The starting design is a nanobody (VHH) directed at a ribosomal protein/NADH dehydrogenase domain-containing protein from Mucorales, possibly just one domain of it. Its CDR3 lies across a largely hydrophobic, helical surface, while CDR1 and CDR2 meet a neighbouring strand.

Target sequence: MSLRTLKSTKEILQQLKSGSGAAQLPSNISKIALTFALKGKNESASARHFLNENLPRIQYNNPQVEYEVNKVADANIKPTVTLHFRNGASKTLDIARVKSSTICDQIFAN

Starting nanobody: QVQLQESGGGLVQPGGSLRLSCAASGFTFSNYYMNWVRQAPGEGREWVSSINDGGDSTYYADSVKGRFTIARDNVKNTLYLLMDSLKSDDTAVYYCARSFRPLQWFLGLALSWGQGTQVTVSS

Backbone model:
């Protein structure tokens, strides 16, 4: 169920506690950064859905992690998720045309 | 470094007006919802108002509807709260907060908080 259609605190809480992203992240992740083009092409549609639906679930269940959103004017950029790890390393996932639930699966597989 | 800095609080008489500002830096202001949340002495934090990233959708707690106006300037990276017809019950520290969604249902969705500005409504 989409977070955008929910009307009450109870319904919103229930949706934050279940579904894609409602789990503990791998403990080595310190930050998640989402980057996509401000003017949506089809390549960024799943990034926008991930931002609106899955990222709030992840954030609710992992409040210790930092979250950043970068909507950029360059329409030619590829949408990405960058995972920052506590040891200072990072990993960037190309998410163009990737379903938002699959984006979640890739994040949690680390 | 993300920073949110509120200003414009003060002492005002009932029926008076005040304008709060929140200066934002260290992030792209226009990518986020912005929120006002207040905390009265001895109480928990209470959501007051939210505004979407473009400024075209606004949300208000029932207790402030018709009296408070939220606005944003995405050029100056500043959030505002215009408070009219102030009452003693509006006395609180006022915080700005950034988020992906309005905080009206869950303050735990806040990504960052300001330091707060004191508003005191007293005769």
């Amino acid at each position: 169920m989409s977070l955008r259609t929910l009307k009450s605190t109870k319904e919103i809480l229930q949706q934050l506690k279940s579904g894609s992203g409602a789990a503990q992240l791998p403990s080595n992740i310190s930050k998640i950064a989402l980057t996509f083009a401000l003017k949506g092409k089809n390549e960024s549609a799943s990034a926008r859905h991930f931002l609106n639906e899955n990222l709030p679930r992840i954030q609710y269940n992992n409040p210790q992690v930092e979250y950043e959103v970068n909507k950029v004017a360059d329409a030619n950029i590829k949408p990405t998720v960058t995972l920052h790890f506590r040891n200072g390393a990072s990993k960037t996932l190309d998410i163009a045309r990737v379903k938002s639930s699959t984006i979640c699966d890739q994040i949690f597989a680390n | 470094q993300v920073q949110l800095q509120e200003s414009g609080g003060g002492l005002v008489q009932p029926g008076g007006s005040l304008r709060l500002s929140c200066a934002a830096s260290g992030f792209t202001f226009s990518n986020y919802y912005m929120n006002w949340v207040r905390q009265a002495p001895g109480e928990g934090r209470e959501w007051v108002s939210s505004i979407n990233d473009g400024g075209d959708s606004t949300y208000y707690a029932d207790s402030v509807k018709g009296r408070f106006t939220i606005a944003r300037d995405n050029v100056k990276n500043t959030l505002y709260l215009l408070m009219d017809s102030l009452k003693s019950d509006d006395t609180a520290v006022y915080y700005c907060a950034r988020s992906f969604r309005p905080l009206q249902w869950f303050l735990g969705l806040a990504l960052s908080w300001g330091q707060g500005t004191q508003v005191t409504v007293s005769s």

Residues are numbered sequentially along each chain, without an antibody scheme. In the binder's CDR1, Asn31 and Tyr32 hydrogen bond to the backbone of target Val69, and Asp53 in CDR2 forms a salt bridge with target Lys71. CDR3 supplies the hydrophobic side chains of Phe100, Trp105, Phe106, Leu109 and Leu111, along with Arg101, which sits near target Arg4 and Pro56. All structures here are computer models, and every effect on binding is predicted from them rather than measured. Mutations are always in the binder, and each variant is built on the best design so far.

## Variant 1: Phe100 and Leu109

Changing Phe100 to Ile and Leu109 to Asn is predicted to be damaging. Originally, Phe100 fits against target Leu51, Leu55, Tyr67 and Val69, and Leu109 covers target Leu16. The variant cannot be placed reliably on the target. Lost hydrophobic coverage is a plausible cause, but neither mutation can be blamed individually.

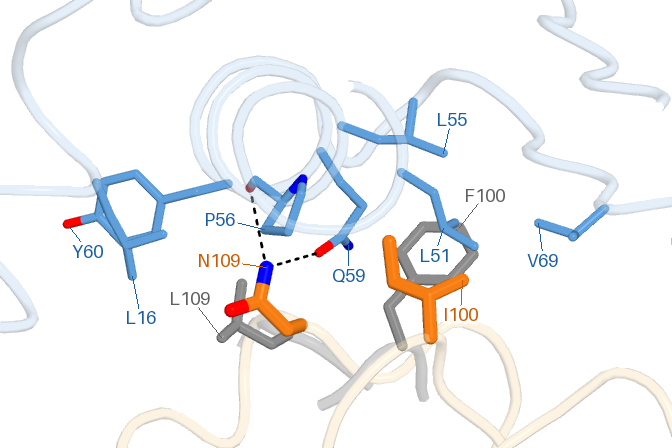
Phe100 to Ile and Leu109 to Asn, with old side chains gray, new ones orange, and target residues including Leu16, Leu55 and Val69 blue. Each close-up shows one of several predicted models, with close polar atoms joined by dashes; only those that persist from model to model count as bonds in the text.

## Variant 2: Tyr32

With Tyr32 to Trp, the design ranks lower than the start. The tyrosine rests against target Val69 and bonds to its backbone, whereas the tryptophan's contacts are uncertain. Its larger ring lacks a hydroxyl and may be unable to reproduce that geometry.

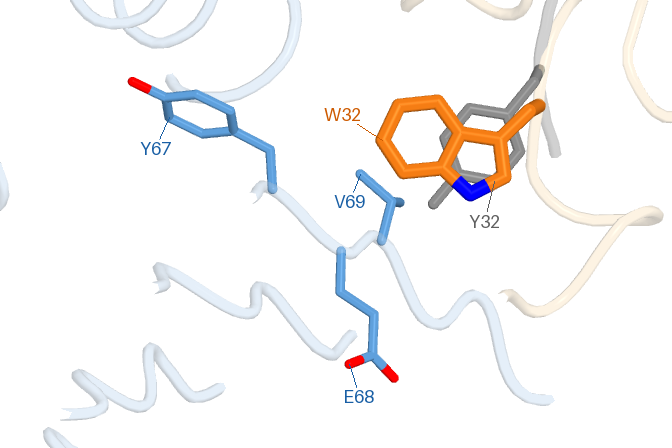
Tyr32 to Trp beside target Tyr67, Glu68 and Val69.

## Variant 3: Trp105 and Phe106

Combining Trp105 to Tyr with Phe106 to Trp lowers predicted affinity. In the starting design, Trp105 lies against target Lys7, Ser8 and Ile12, and Phe106 against target Leu13 and Leu16. No dependable arrangement emerges for the variant, so the cause is unclear, but simply keeping both positions aromatic is not enough.

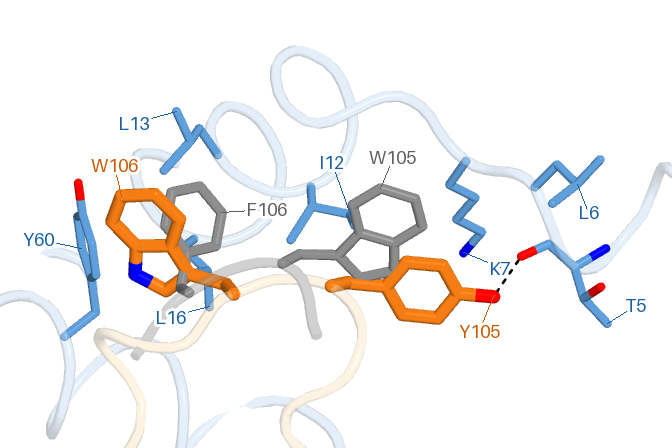
Trp105 to Tyr and Phe106 to Trp near target Lys7, Ile12, Leu13 and Leu16.

## Variant 4: Tyr32

Mutating Tyr32 to Lys is predicted to destabilize the complex. Where the lysine would sit is unresolved. A flexible, charged chain is probably a poor substitute for a rigid ring that holds its hydroxyl against the backbone of target Val69. The starting design remains the best so far.

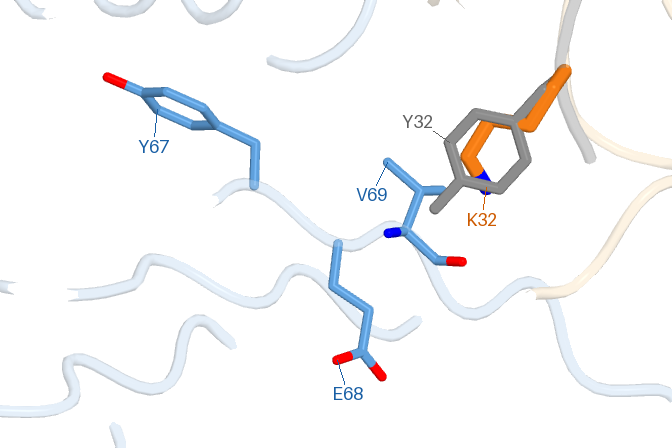
Tyr32 to Lys, overlaid on the earlier design's pose, with target Tyr67, Glu68 and Val69.

## Variant 5: Trp105

Replacing Trp105 with His is predicted to be advantageous. The smaller ring keeps the contact with target Ile12 and exchanges Lys7 and Ser8 for Thr9, hydrogen bonding to both its side chain and its backbone. This part of the helix seems to suit a compact ring with polar atoms. His105 is carried forward.

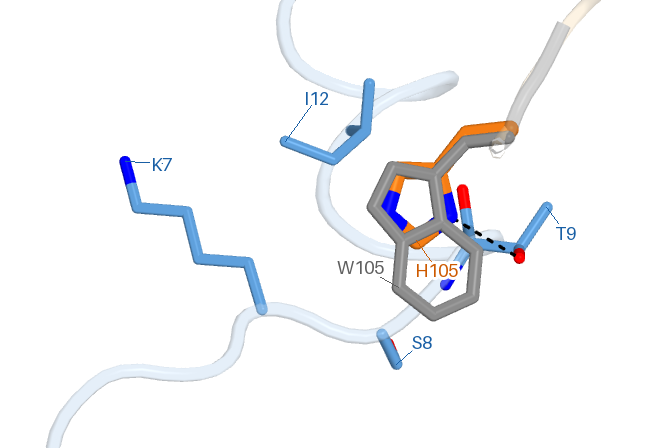
Trp105 to His among target Lys7, Ser8, Thr9 and Ile12.

## Variant 6: Phe106

Phe106 to Tyr is predicted to be tolerated, with essentially no change in rank. In the His105 design, Phe106 contacts target Leu13 and Tyr60, and tyrosine does the same. The ring appears to do the work, with the hydroxyl adding little. The best design so far keeps Phe106.

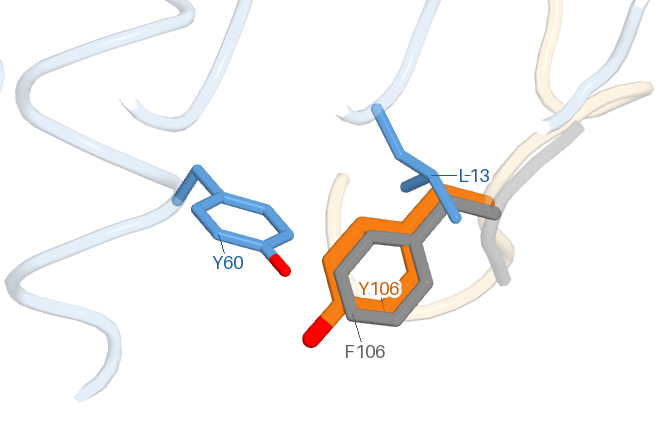
Phe106 to Tyr next to target Leu13 and Tyr60.

## Variant 7: Asn31 and Phe106

After Asn31 to Arg and Phe106 to Ser, the modelled interaction gets much weaker. Asn31 normally bonds to the target's Val69 backbone and touches Lys71, while Phe106 meets target Leu13 and Tyr60. The variant has no trustworthy placement. Arginine could be repelled by Lys71, and serine removes a hydrophobic ring, so either mutation might be responsible.

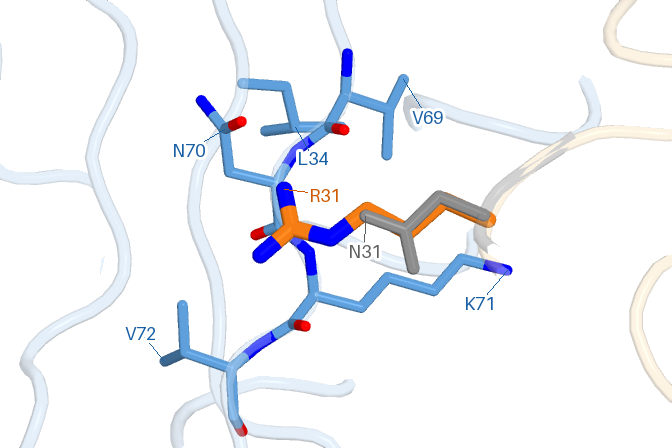
Asn31 to Arg, superimposed on the earlier design's pose, near target Val69, Asn70 and Lys71.

## Variant 8: Tyr32 and Arg101

The pairing of Tyr32 to Phe with Arg101 to Lys ranks far lower. In the best design so far, Tyr32 bonds to the backbone of target Val69, while Arg101 bonds to that of target Asn52 and leans on Pro56. The new contacts cannot be assigned with confidence. Phenylalanine lacks the hydroxyl and lysine has a shorter reach, so these conservative mutations may disrupt bonding at both sites.

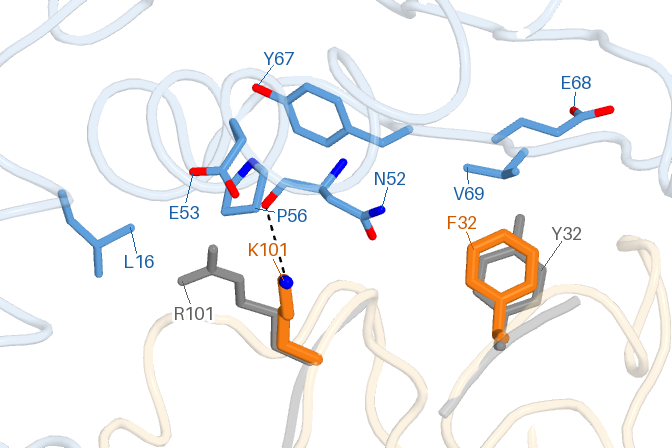
Tyr32 to Phe and Arg101 to Lys with target Asn52, Pro56 and Val69.

## Variant 9: Arg101 and Leu109

Together, Arg101 to Ser and Leu109 to Asn are predicted to be very damaging. Beforehand, Arg101 reaches target Asn52 and Pro56, and Leu109 contacts target Leu16 and Tyr60 while its backbone bonds to Gln59. The variant's position is uncertain, but short polar side chains would probably leave this surface poorly covered.

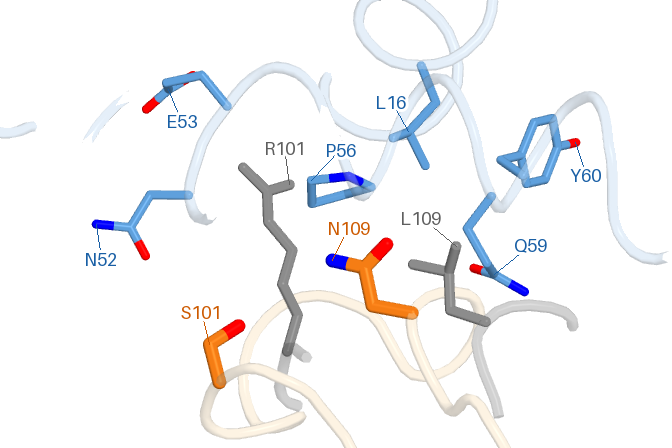
Arg101 to Ser and Leu109 to Asn near target Leu16, Asn52, Pro56 and Tyr60.

## Variant 10: Leu111

For Leu111 to Gln, predicted affinity is much lower. This CDR3 leucine sits against target Gln59 and Tyr67, and without it the model settles on no reliable complex. Glutamine is roughly similar in size but polar, which suggests that the position needs a hydrophobic side chain.

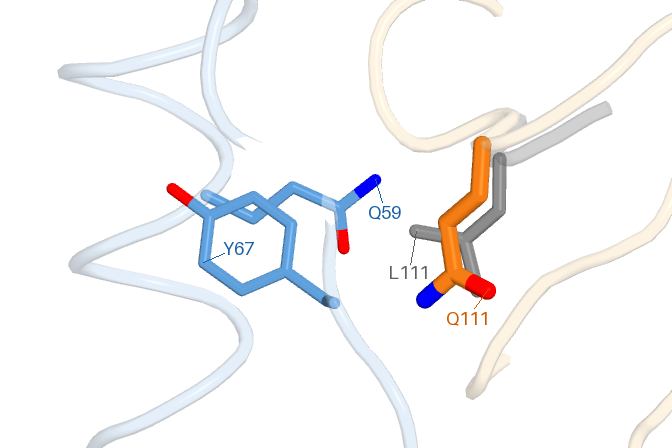
Leu111 to Gln beside target Gln59 and Tyr67.

## Variant 11: Phe100

Changing Phe100 to Leu is predicted to stabilize the complex. Phenylalanine contacts target Leu51, Leu55, Tyr67 and Val69, whereas leucine retains only Leu55, so the contacts do not explain the gain. Perhaps a smaller hydrophobic group lets the loop settle more comfortably. Leu100 joins His105 in the best design so far.

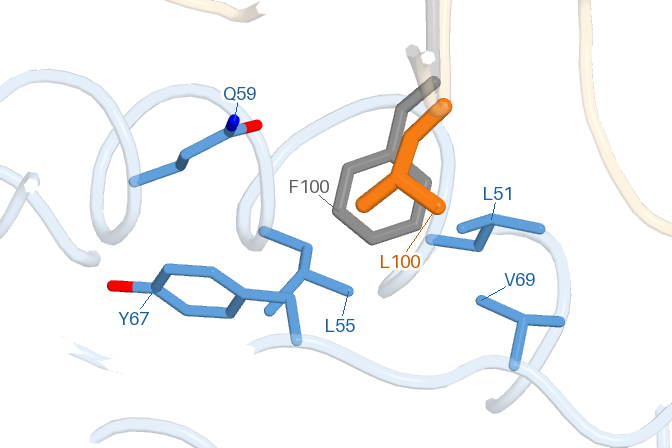
Phe100 to Leu among target Leu51, Leu55, Tyr67 and Val69.

## Variant 12: His105 and Phe106

A variant carrying His105 to Asn and Phe106 to Tyr ranks lower. Asn105 only grazes target Thr9, losing the histidine's hydrogen bond there and its contact with Ile12. Tyr106 still meets target Leu13 and Tyr60. Elsewhere, binder Tyr59 and Gln104 pick up target Leu6, and binder Leu109 shifts its packing from target Gln59 to Leu16. Since Tyr106 alone was tolerated earlier, Asn105 is the likelier cause.

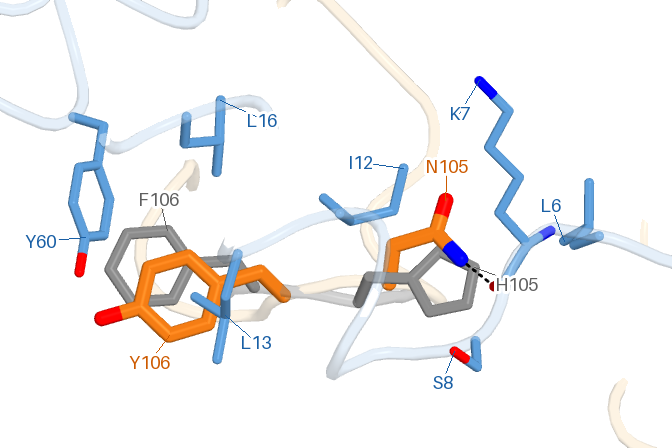
His105 to Asn and Phe106 to Tyr with target Leu6, Ile12, Leu13 and Tyr60.

## Variant 13: Leu100 and Leu111

Introducing Leu100 to Met and Leu111 to Tyr is predicted to destabilize the complex severely. The leucines contact target Leu55 and Tyr67, respectively, and their replacements cannot be located reliably. Longer or bulkier side chains may crowd this patch, though their separate effects are unknown.

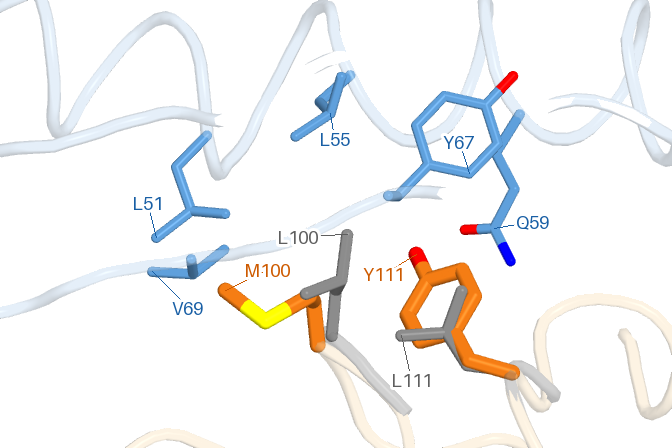
Leu100 to Met and Leu111 to Tyr, overlaid on the earlier design's pose, near target Leu55, Gln59 and Tyr67.

## Variant 14: Asp53

With Asp53 to Tyr in CDR2, the modelled interaction gets weaker. The aspartate's salt bridge to target Lys71 gives way to a ring resting against the same lysine. Neutral packing apparently does not make up for the lost charge pairing.

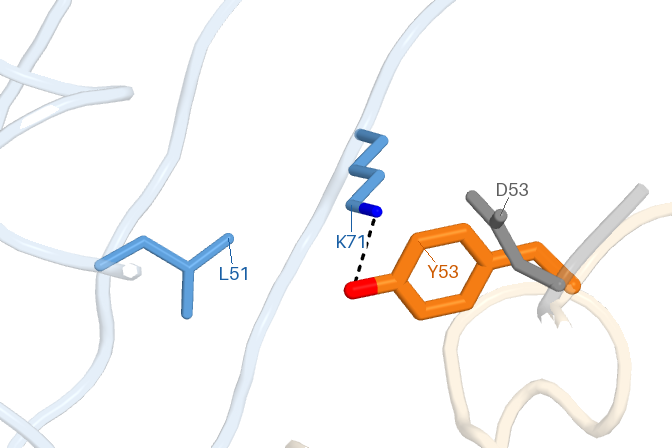
Asp53 to Tyr with target Leu51 and Lys71.

## Variant 15: Asn31

Asn31 to Tyr is predicted to be damaging. The tyrosine spreads over target Val69, Asn70 and Lys71, and its backbone bonds to Lys71, but the asparagine's hydrogen bond to the Val69 backbone disappears. That particular bond may be worth more than broader contact with the strand.

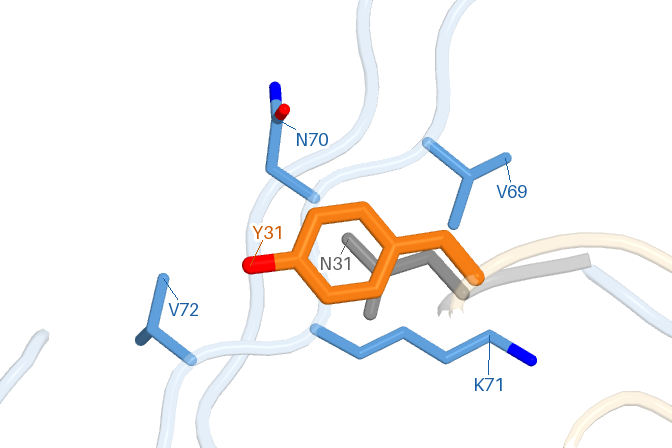
Asn31 to Tyr alongside target Val69, Asn70, Lys71 and Val72.

## Variant 16: Phe106 and Leu109

Making Phe106 to Leu together with Leu109 to Ile sharply lowers predicted affinity. Residue 106 leaves target Leu13 and Tyr60 for Ile12. Residue 109 keeps target Tyr60 but loses its packing and backbone hydrogen bond with Gln59. Binder Leu111 now touches that glutamine, while His105 loses its bond to target Thr9. Both replacements are hydrophobic, so their shapes probably alter how the loop sits.

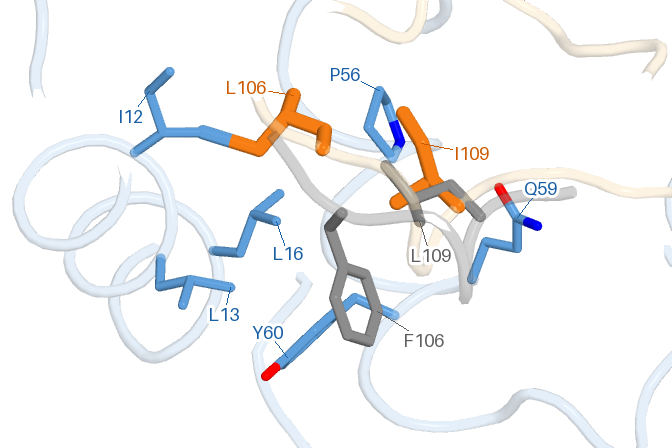
Phe106 to Leu and Leu109 to Ile near target Ile12, Leu13, Gln59 and Tyr60.

## Variant 17: His105

The His105 to Phe variant ranks lower. Phenylalanine preserves the contacts with target Thr9 and Ile12 but cannot hydrogen bond to the threonine. Tryptophan and asparagine also lacked that bond, supporting the idea that histidine's advantage comes from combining ring packing with a well-placed nitrogen.

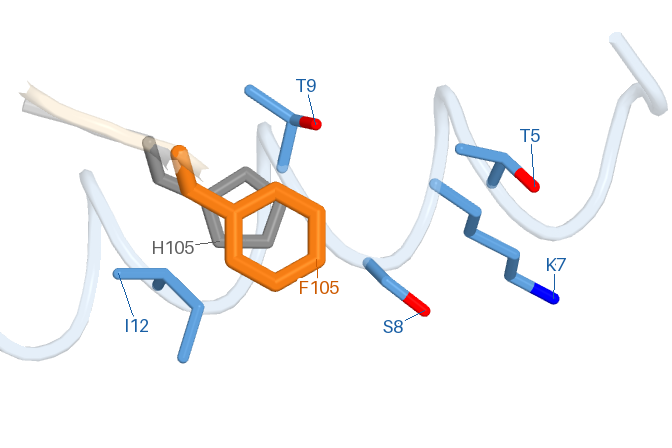
His105 to Phe beside target Lys7, Ser8, Thr9 and Ile12.

## Variant 18: Tyr32

Mutating Tyr32 to Met makes the modelled interaction much weaker. Methionine only brushes target Tyr67 and Val69, and the hydrogen bond to the Val69 backbone is gone. Taken with the other substitutions here, this suggests a need for a hydroxyl held at tyrosine's reach.

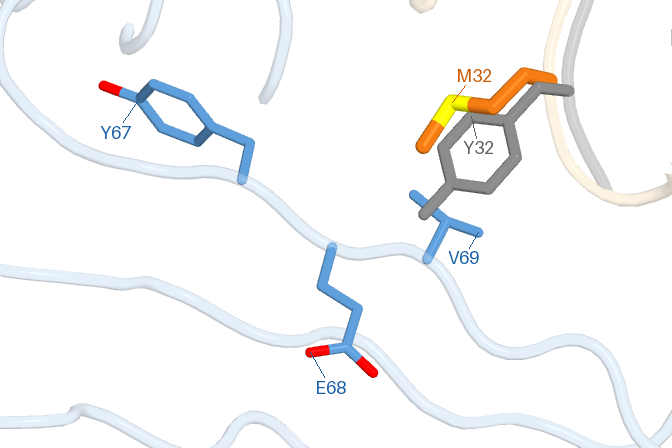
Tyr32 to Met next to target Tyr67, Glu68 and Val69.

## Variant 19: Arg101 and Phe106

Combining Arg101 to Tyr with Phe106 to Tyr is predicted to be highly advantageous. Tyr101 keeps the contact with target Pro56, adds Leu3 and Leu51, and bonds to the backbone of Leu51 instead of Asn52. Tyr106 retains target Leu13 and Tyr60, while binder Leu100 loses contact with target Leu55.

Tyr101 is not tested alone, but the earlier neutral result for Tyr106 makes it the likelier source of the gain. Its ring may suit the hydrophobic surroundings, and it removes a positive charge that lay near target Arg4 in the starting model. Both mutations are kept.

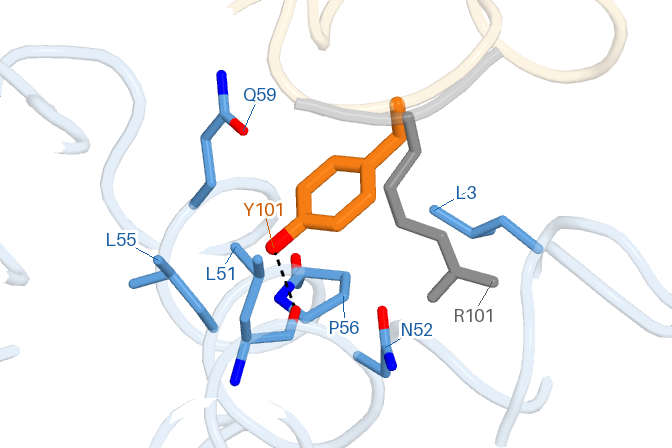
Arg101 to Tyr among target Leu3, Leu51, Asn52 and Pro56.

## What the predictions favor

The best design overall: QVQLQESGGGLVQPGGSLRLSCAASGFTFSNYYMNWVRQAPGEGREWVSSINDGGDSTYYADSVKGRFTIARDNVKNTLYLLMDSLKSDDTAVYYCARSLYPLQHYLGLALSWGQGTQVTVSS

It carries Phe100 to Leu, Arg101 to Tyr, Trp105 to His and Phe106 to Tyr, all in CDR3. It ranks far higher than the start, and its interface is modelled with confidence.

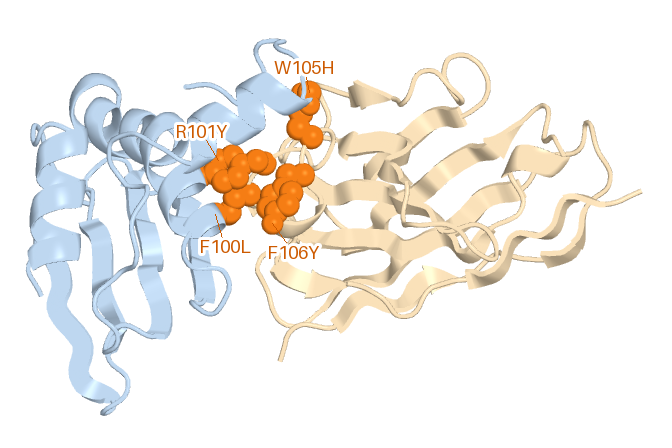
The final complex, with the target pale blue, the binder pale orange and side chains that differ from the start as orange spheres.

Along the target's strand, the predictions favor keeping precise polar contacts: binder Asn31 and Tyr32 for the Val69 backbone, and an acidic Asp53 opposite Lys71.

In CDR3, they favor rings that both pack and hydrogen bond, with Tyr101 at target Leu51 and Pro56, and His105 at target Thr9 and Ile12. Position 106 accepts Phe or Tyr against target Leu13 and Tyr60. Leucine is the preferred residue among those tried at 100, 109 and 111. In the final model, Leu100 meets target Val69, Leu109 meets target Gln59 and Tyr60, and Leu111 meets target Tyr67.

The predictions argue against trading the strand's hydrogen bonds or salt bridge for bulk, losing the bond to target Thr9, or making binder Leu111 polar. Paired mutations also suggest, less directly, avoiding nonaromatic residues at 106 and polar, bulkier or differently branched substitutes for the interface leucines.